# Side-chain replacements in a nanobody against a helix-turn-helix DNA binding protein

A tryptophan on a helix is the most distinctive residue of this site on the target, a helix-turn-helix DNA binding protein. The rest of the site combines helices bearing valines and lysines with a strand of mixed hydrophobic and charged residues.

Target sequence: MPEKRPPEYTEGLGELIRAHRNYIGLSSHSMAFKLGMKPKSFSDIEIGRSACPPGLIDSILGVIEEFDRDVEKVIDVAKDSQASEDNPFEMPVRDDPRADWQRAVIGRAAVDSGLILPILVGDRQPRRS

Starting nanobody: EVQLVESGGGLVQAGGSLRLSCAASGFTKEIIYSGWYRQAPGKQRVVVASIIGGDKIYYPDSVKGRFTISRDNAKNTVYLQMNSLKPEDTAVYYCAKLTLDSEGFELHWGQGTQVTVSS

Predicted complex (target, then binder):
Amino acid sequence: MPEKRPPEYTEGLGELIRAHRNYIGLSSHSMAFKLGMKPKSFSDIEIGRSACPPGLIDSILGVIEEFDRDVEKVIDVAKDSQASEDNPFEMPVRDDPRADWQRAVIGRAAVDSGLILPILVGDRQPRRS
Amino acid sequence: EVQLVESGGGLVQAGGSLRLSCAASGFTKEIIYSGWYRQAPGKQRVVVASIIGGDKIYYPDSVKGRFTISRDNAKNTVYLQMNSLKPEDTAVYYCAKLTLDSEGFELHWGQGTQVTVSS
């Protein structure tokens, strides 16, 4: 009978991880936040500086499932409201790094349903360089 | 703790009016959507009025012109004014709110209030 082994760190998964993040449309910082990771730790794995720890891919798949559920909630609310091409469901979006998840979900829901019009709202502090 | 409490339901004759209230308490996240839904026995729950953001309102054709959603910011309460009621408006009416923060979207429901329209 094969013995159970500890999970191993895996090299070479950075671009696959980035592809999953790009599927959602989150910034690296926002994805790290969702995963409970420090932003530098996550970005080092994506760029290939660090190996992928055991369990990270499964955690990323969980974030994608959460994203898909949120997209469905937003589409369902728009459909419930009987939005149409002539009277789209106008959803507020903030141009704020803390709203990356909101923006990603509403954007996907808009593209997938054709019923939602994202509308930029609220104040945003200018970034300084 | 987040709570939505509906009130104002009851028995009313066809042609009559009722005003439903949805009092919200304990919300700390941004509320981007408020809606009134109804569910008749054996039927699916359907929307009868909704407001998204602060200013866009939706009604299905079956209630347009008879139902009006409004809110009172001072009381943190959303209302549904129902006029020219018909027996087919008989249902349990629910208040719903969609919230969001950095962790995601959440849809909150009240317990419902019964509206019965008799001929």
């Amino acid at each position: 009978m094969p013995e159970k082994r500890p999970p191993e760190y895996t090299e070479g998964l950075g671009e696959l991880i980035r592809a999953h993040r790009n599927y959602i449309g989150l910034s690296s910082h926002s994805m790290a936040f969702k995963l409970g990771m420090k932003p530098k730790s996550f970005s080092d794995i994506e760029i290939g500086r660090s190996a992928c720890p055991p369990g990270l891919i499964d955690s990323i798949l969980g974030v994608i499932e959460e994203f898909d559920r949120d997209v469905e909630k937003v589409i369902d609310v728009a459909k419930d409201s009987q939005a149409s091409e002539d009277n789209p469901f106008e959803m507020p979006v903030r141009d704020d790094p803390r709203a990356d998840w909101q923006r990603a979900v509403i954007g996907r829901a808009a593209v997938d349903s054709g019923l939602i019009l994202p509308i930029l709202v609220g104040d945003r502090q200018p970034r300084r360089s | 703790e987040v709570q939505l409490v509906e009130s104002g339901g009851g028995l009313v004759q066809a042609g009559g009016s009722l005003r439903l209230s949805c009092a919200a308490s304990g919300f700390t996240k941004e509320i981007i959507y408020s809606g009134w839904y109804r569910q008749a026995p054996g039927k699916q729950r359907v929307v009868v009025a909704s407001i998204i953001g602060g200013d866009k309102i939706y009604y299905p054709d079956s209630v347009k012109g008879r139902f009006t959603i409004s809110r009172d910011n001072a009381k943190n309460t959303v209302y549904l004014q129902m006029n020219s009621l018909k027996p087919e408006d008989t249902a349990v009416y629910y208040c719903a709110k969609l919230t969001l923060d950095s962790e995601g979207f959440e849809l909150h429901w009240g317990q419902g209030t019964q509206v019965t329209v008799s001929s």

However plausible they look, the structures and binding effects here are all computed rather than measured. Numbering is sequential along each chain and follows no antibody scheme. Each mutant is made from, and compared with, the best design so far, called the baseline.

## I32L/Y58M/S102E

The binder's Ile32 (CDR1) rests on target Pro92, and its Ser102 (CDR3) only grazes the site. Its Tyr58 (CDR2) lies against target Ser81, Asn87, Pro88 and Phe89 and hydrogen-bonds to the backbone of Pro88 and Glu90.

The mutant ranks about the same, so the baseline stays. Leu32 meets target Met91, Met58 touches target Asn87, and Glu102 reaches target Phe33. Binder Lys56 picks up a bond to the target's Pro88 backbone, which may help offset the missing tyrosine.

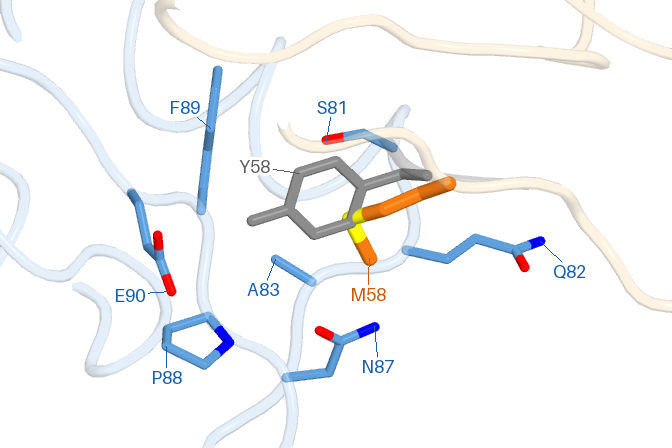
Y58M near target Ser81, Asn87 and Phe89, with the old side chain gray, the new one orange and target residues blue. In every panel, a dashed line is a polar contact in that particular model; some don't hold up in repeat predictions, and the text doesn't count them.

## I32L

Here the only replacement is at binder Ile32, the partner of target Pro92.

Predicted affinity is essentially unchanged, and leucine is not kept. It touches target Met91 as well as Pro92, but the pose shifts and binder Ile52 loses Met91. This looks like an even trade between similar hydrophobic side chains.

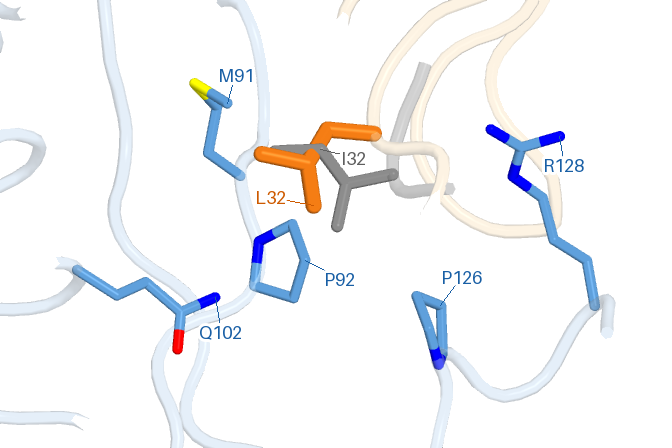
I32L beside target Met91 and Pro92.

## Y58W

Tryptophan replaces binder Tyr58, whose ring sits against target Ser81 and the stretch from Asn87 to Phe89.

This mutant ranks far worse, and the complex cannot be modelled with confidence. The larger indole may not fit, but there are no dependable contacts to check that against.

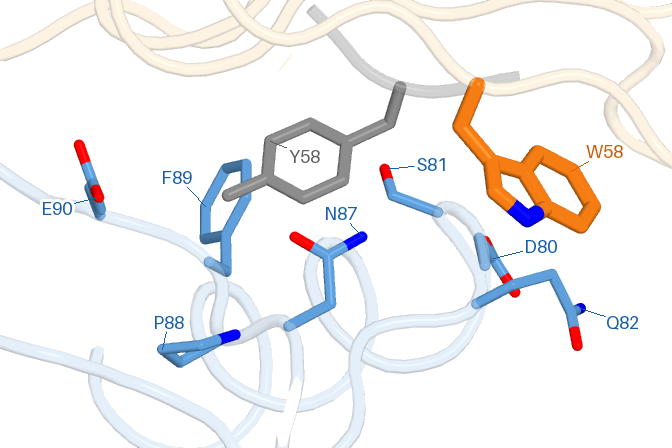
Y58W with target Ser81, Asn87, Pro88 and Phe89.

## S50L/Y58M/E103D

Binder Ser50 (CDR2) hydrogen-bonds to target Ser81, which binder Tyr58 also touches. The backbone of binder Glu103 (CDR3) bonds to target Lys34.

The predicted effect is strongly negative, with no reliable pose. Met58 is tolerated in the first mutant, so a bulky leucine in place of a small polar serine is a reasonable suspect, though it is not tested alone.

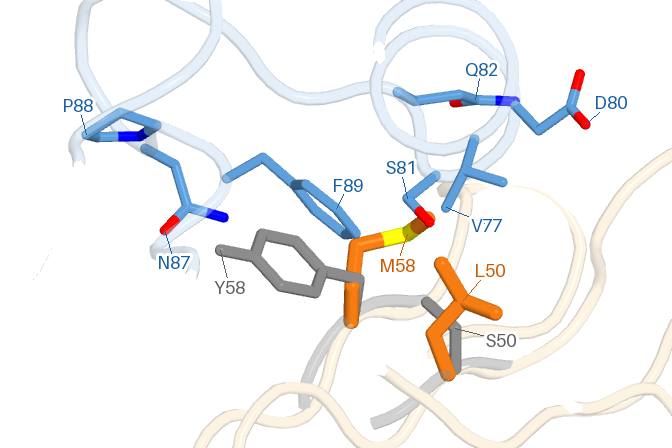
Y58M and S50L laid onto the baseline pose, near target Asp80, Ser81 and Phe89.

## I52F/Y58Q/F105I

Binder Ile52 (CDR2) covers the target strand from Phe89 to Pro92, beside the stretch held by binder Tyr58. Binder Phe105 (CDR3) nestles among target Asp70, Val74, Trp101, Gln102, Val105 and Ile106.

Predicted affinity is much lower. Phe52 retains only target Phe89, Gln58 bonds to target Asn87, and the packing of Ile105 shrinks to target Val74. Both hydrophobic patches lose coverage, which probably explains the drop.

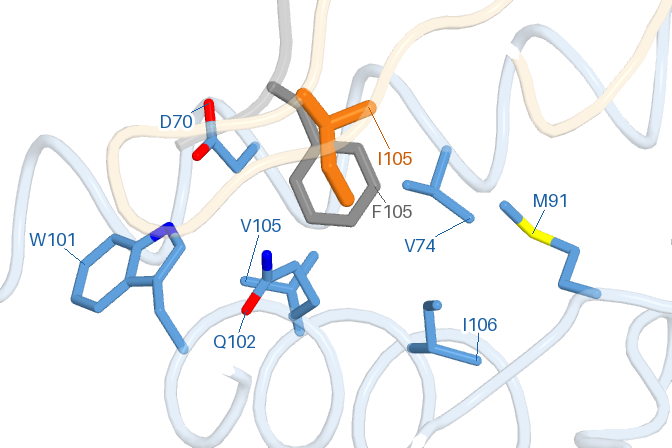
F105I among target Val74, Trp101, Val105 and Ile106.

## E30P

Glu30, in the binder's CDR1, forms a salt bridge with target Arg94.

With proline there, the design ranks far worse. Pro30 hardly reaches the arginine and the pose moves, taking binder Ser50 and Tyr58 off target Ser81, although binder Leu100 gains contacts. Either the lost charge or proline's constraint on the loop could be responsible.

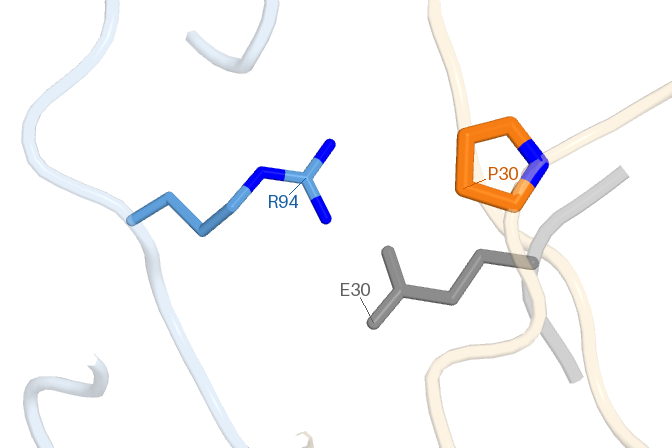
E30P next to target Arg94.

## I32F/Y33N/Y58N

Binder Ile32 touches target Pro92, while its neighbour Tyr33 spans target Val77 and Phe89. Binder Tyr58 lies along the target's Asn87 loop.

The result is a large negative predicted effect. Phe32 still meets target Pro92 and Asn58 bonds to target Glu90, but Asn33 makes little contact. In the shifted pose, the binder's framework residues Tyr37 and Val47 stop packing against target Asp80. Swapping both tyrosines for small amides likely removes too much surface.

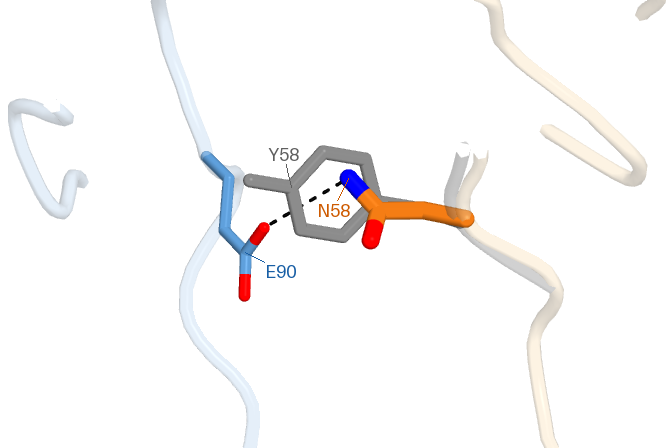
Y58N and target Glu90, with the old binder laid onto the new pose.

## Y33M/I52S/Y58A

The binder's Tyr33, Ile52 and Tyr58 all converge on target Phe89.

This mutant ranks worse. Met33 keeps that contact, but Ser52 only brushes target Glu90 and Ala58 has no stable partner. The binder shifts, and its Leu98 and Leu100 find new contacts on the target helices, apparently too little to repay the losses along the strand.

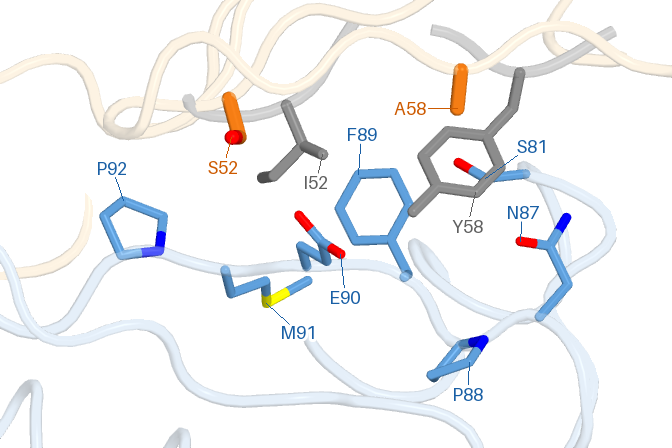
Y58A and I52S facing target Ser81 and Asn87 through Pro92.

## I32W/I52T/G53P/S102G

Binder Ile32 and Ile52 both lean on the target strand around Pro92. Binder Gly53 (CDR2) skims that proline, and binder Ser102 is also at the margin of contact.

The ranking hardly moves, so the starting design remains the baseline. Trp32 spreads over target Met91, Pro92, Gln102 and Ile106, and Pro53 meets target Pro92. Thr52 keeps only target Phe89, and Gly102 has no steady contact. Gains and losses plausibly cancel.

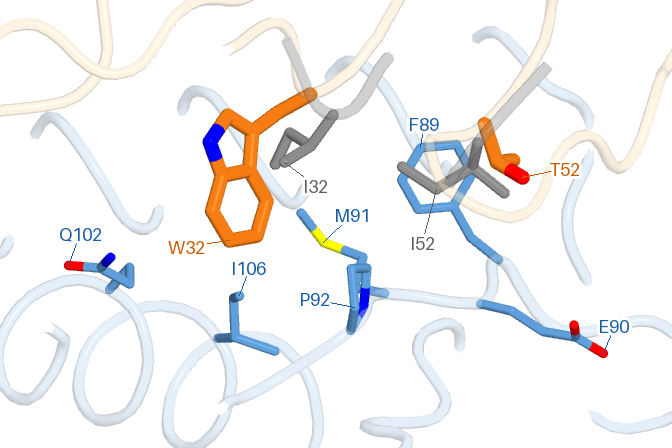
I32W and I52T with target Phe89, Met91, Pro92 and Ile106.

## Y58F

This replacement removes just the hydroxyl from binder Tyr58, which hydrogen-bonds to the target backbone at Pro88 and Glu90.

Predicted affinity is far lower. The ring leaves that stretch and sits on target Ser81 and Gln82. The lost bonds may contribute, but they cannot be the whole explanation, since the first mutant holds its rank with methionine here.

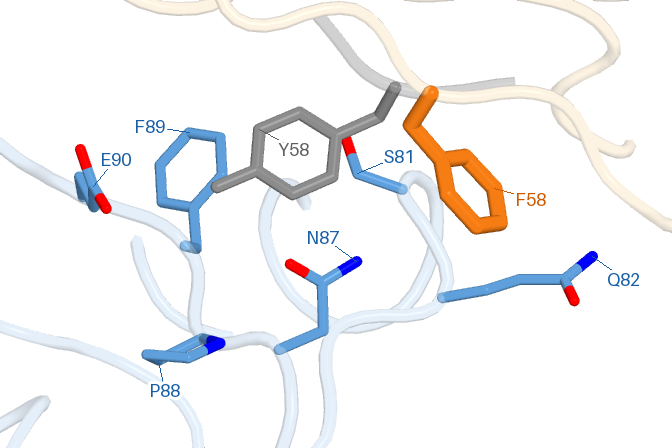
Y58F near target Ser81, Gln82, Pro88 and Glu90.

## Y58N

Asparagine keeps a polar group at binder position 58 but gives up the ring that lies against target Ser81, Asn87, Pro88 and Phe89.

The predicted effect is negative. Asn58 scarcely reaches the target, the pose shifts, and binder Ser50 loses its bond to target Ser81. A short polar side chain seems a poor substitute for tyrosine.

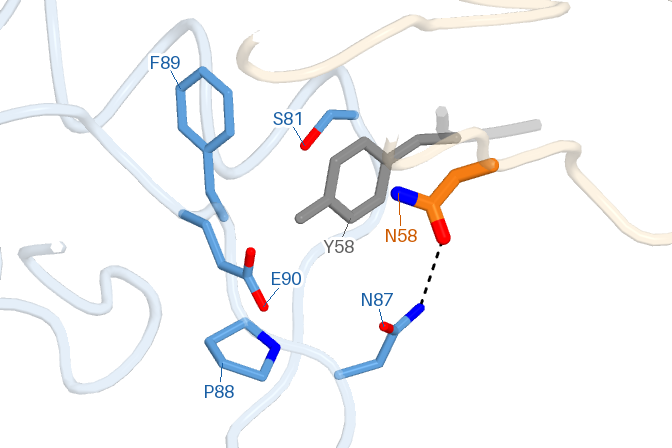
Y58N with target Ser81, Asn87 and Phe89.

## E30D/Y58F/G104A/F105M

Binder Glu30 pairs with target Arg94, and binder Tyr58 bonds to the target backbone. In CDR3, Gly104 lies lightly against target Asp70 and Trp101, while Phe105 fills the patch around target Val74 and Val105.

The mutant ranks far worse and yields no trustworthy pose. Y58F is already damaging alone, so little can be concluded about the other replacements.

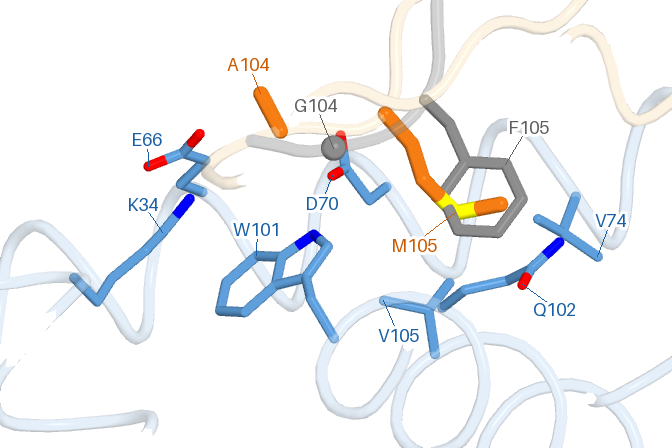
F105M and G104A near target Asp70, Val74 and Trp101.

## E103W

Binder Glu103 engages the target only through a hydrogen bond from its backbone to target Lys34.

The mutant ranks better and becomes the baseline. Trp103 lies against target Ser30, Phe33, Lys34 and Trp101, and binder Ser102 gains a bond to the target's Arg98 backbone. Aromatic rings and a lysine's aliphatic stem likely suit an indole better than a carboxylate.

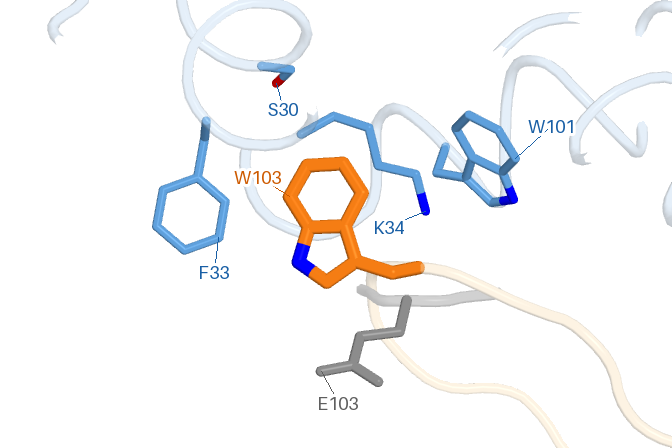
E103W with target Ser30, Phe33, Lys34 and Trp101.

## L100V/S102D/G104S

In the binder's CDR3, Leu100 touches target Gln102, Ser102 bonds to the target's Arg98 backbone, and Gly104 grazes target Asp70 and Trp101.

Predicted affinity is higher, and all three replacements carry forward. Val100 keeps target Gln102, while Asp102 and Ser104 make only glancing contact. The backbone of binder Trp103 gains a bond to target Trp101. A better-seated loop, or negative charge near target Arg94 and Arg98, could account for the gain.

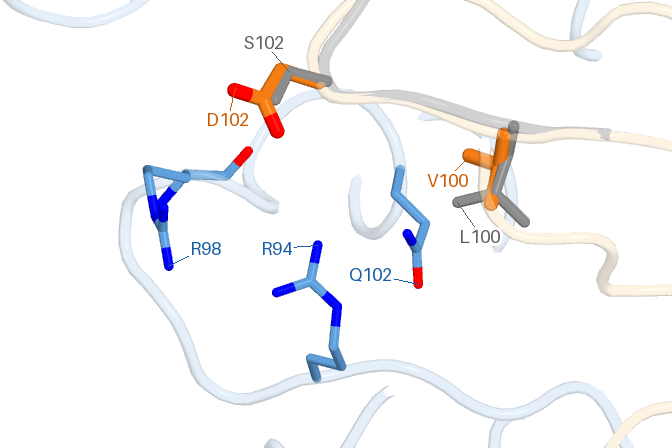
S102D and L100V near target Arg94, Arg98 and Gln102.

## Y33M

Binder Tyr33 bridges target Val77 on a helix and Phe89 on the strand.

Methionine ranks worse, so tyrosine stays. Met33 only skims both partners, binder Tyr37 loses its bond to target Asp80, and binder Ile52 loses part of the strand. The broad, rigid ring probably supports the surrounding contacts as well as its own.

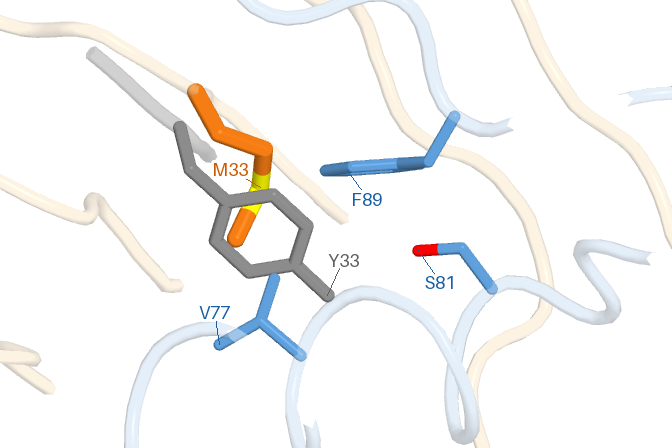
Y33M beside target Val77, Ser81 and Phe89.

## G54N

Gly54, in the binder's CDR2, has no lasting contact with the target.

The predicted effect is neutral and the baseline is unchanged. Asn54 finds no partner either, suggesting that this position lies outside the working interface.

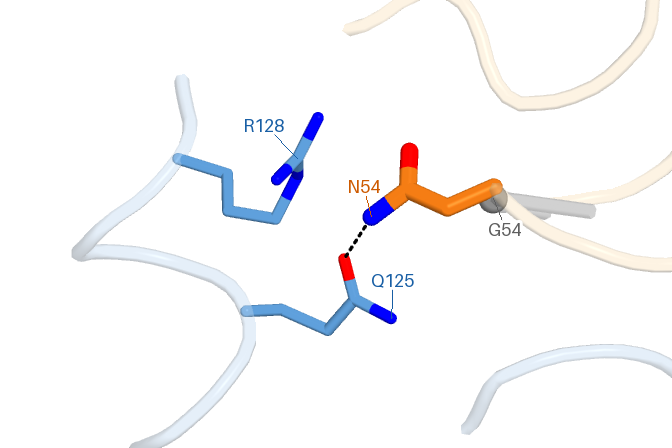
G54N with target Gln125 and Arg128.

## G53N/L98F/E106D/L107M

Binder Gly53 just reaches target Pro92. In CDR3, Leu98 and Leu107 brush target Val77, and Glu106 has no steady partner.

The predicted effect is positive, making this the new baseline. Asn53 bonds to the target's Glu90 backbone, Phe98 covers target Lys73, Val74 and Val77, and Asp106 forms a salt bridge with that lysine. Met107 remains peripheral. The pose shifts, costing binder Ser50 its bond to target Ser81 but bringing binder Ile32 onto target Phe89 and Met91. The new packing and polar contacts presumably outweigh the losses, though no single replacement can be credited.

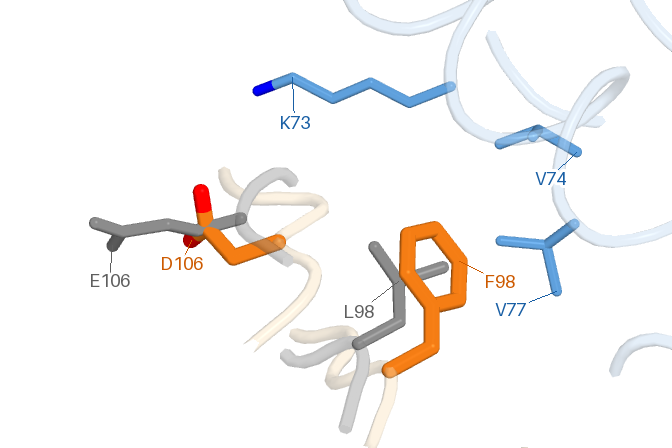
L98F and E106D facing target Lys73, Val74 and Val77.

## Y33M/N53H/D101L

Binder Tyr33 now touches target Val77, Ser81 and Phe89. Binder Asn53 bonds to the target's Glu90 backbone, and the backbone of binder Asp101 (CDR3) bonds to target Gln102.

Predicted affinity is much lower, and the baseline stands. Met33 keeps only target Phe89, His53 rests on target Pro92 instead, and Leu101 loses the backbone bond. Binder Asp102 gives up its baseline contacts with target Arg94, Ala99 and Gln102, while binder Glu30 regains the arginine. Y33M is unfavourable alone, and a disturbed CDR3 may add to the cost.

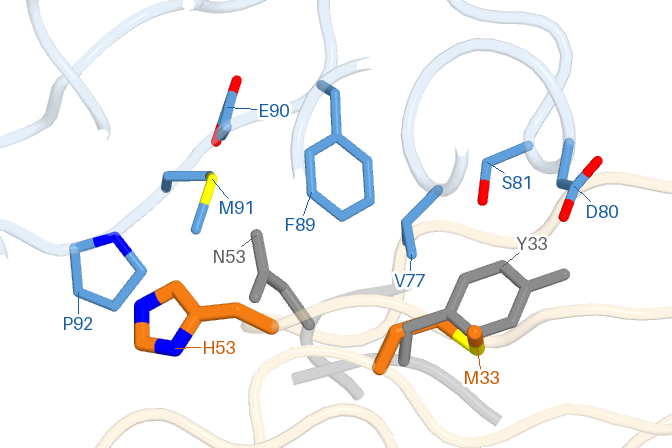
Y33M and N53H near target Val77, Phe89, Glu90 and Pro92.

## G53N/L98F/L100V/S102D/E103W/G104S/E106D/L107M

These accumulated replacements give the best design overall. It ranks far better than the start, and its interface is predicted with confidence.

Final sequence: EVQLVESGGGLVQAGGSLRLSCAASGFTKEIIYSGWYRQAPGKQRVVVASIINGDKIYYPDSVKGRFTISRDNAKNTVYLQMNSLKPEDTAVYYCAKFTVDDWSFDMHWGQGTQVTVSS

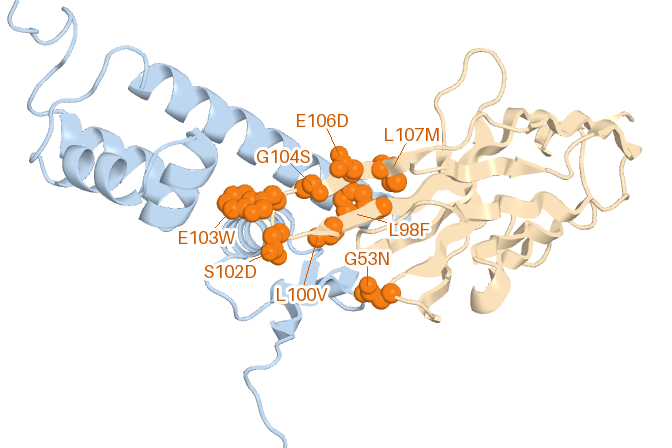
The whole final complex, with the target pale blue, the binder pale orange and side chains that differ from the start as orange spheres.

## What this target wants from a binder

The predictions favor aromatic CDR3 side chains against the target helices. The clearest case is binder Trp103 beside target Phe33 and Trp101, the only gain traced to a single replacement. Binder Phe105 and Phe98 cover the hydrophobic surface around target Val74, and binder Asp102 and Asp106 pair with target Arg94 and Lys73, respectively. The evidence for these four comes from combined replacements.

Along the target strand from Phe89 to Pro92, the predictions favor keeping binder Tyr33 and hydrophobic side chains at 32 and 52, with Asn53 bonding to the target backbone. Nearby, binder Lys56 holds the target's Asn87 loop, and framework Tyr37 and Val47 meet target Asp80. Tyrosine is the safest choice at binder position 58: every lone replacement tried lowers predicted affinity, even though its original backbone bonds are absent from the final model.

The changes to avoid in the binder, by these predictions, are proline at 30, methionine at 33, tryptophan, phenylalanine or asparagine at 58, and shrinking several interface side chains at once.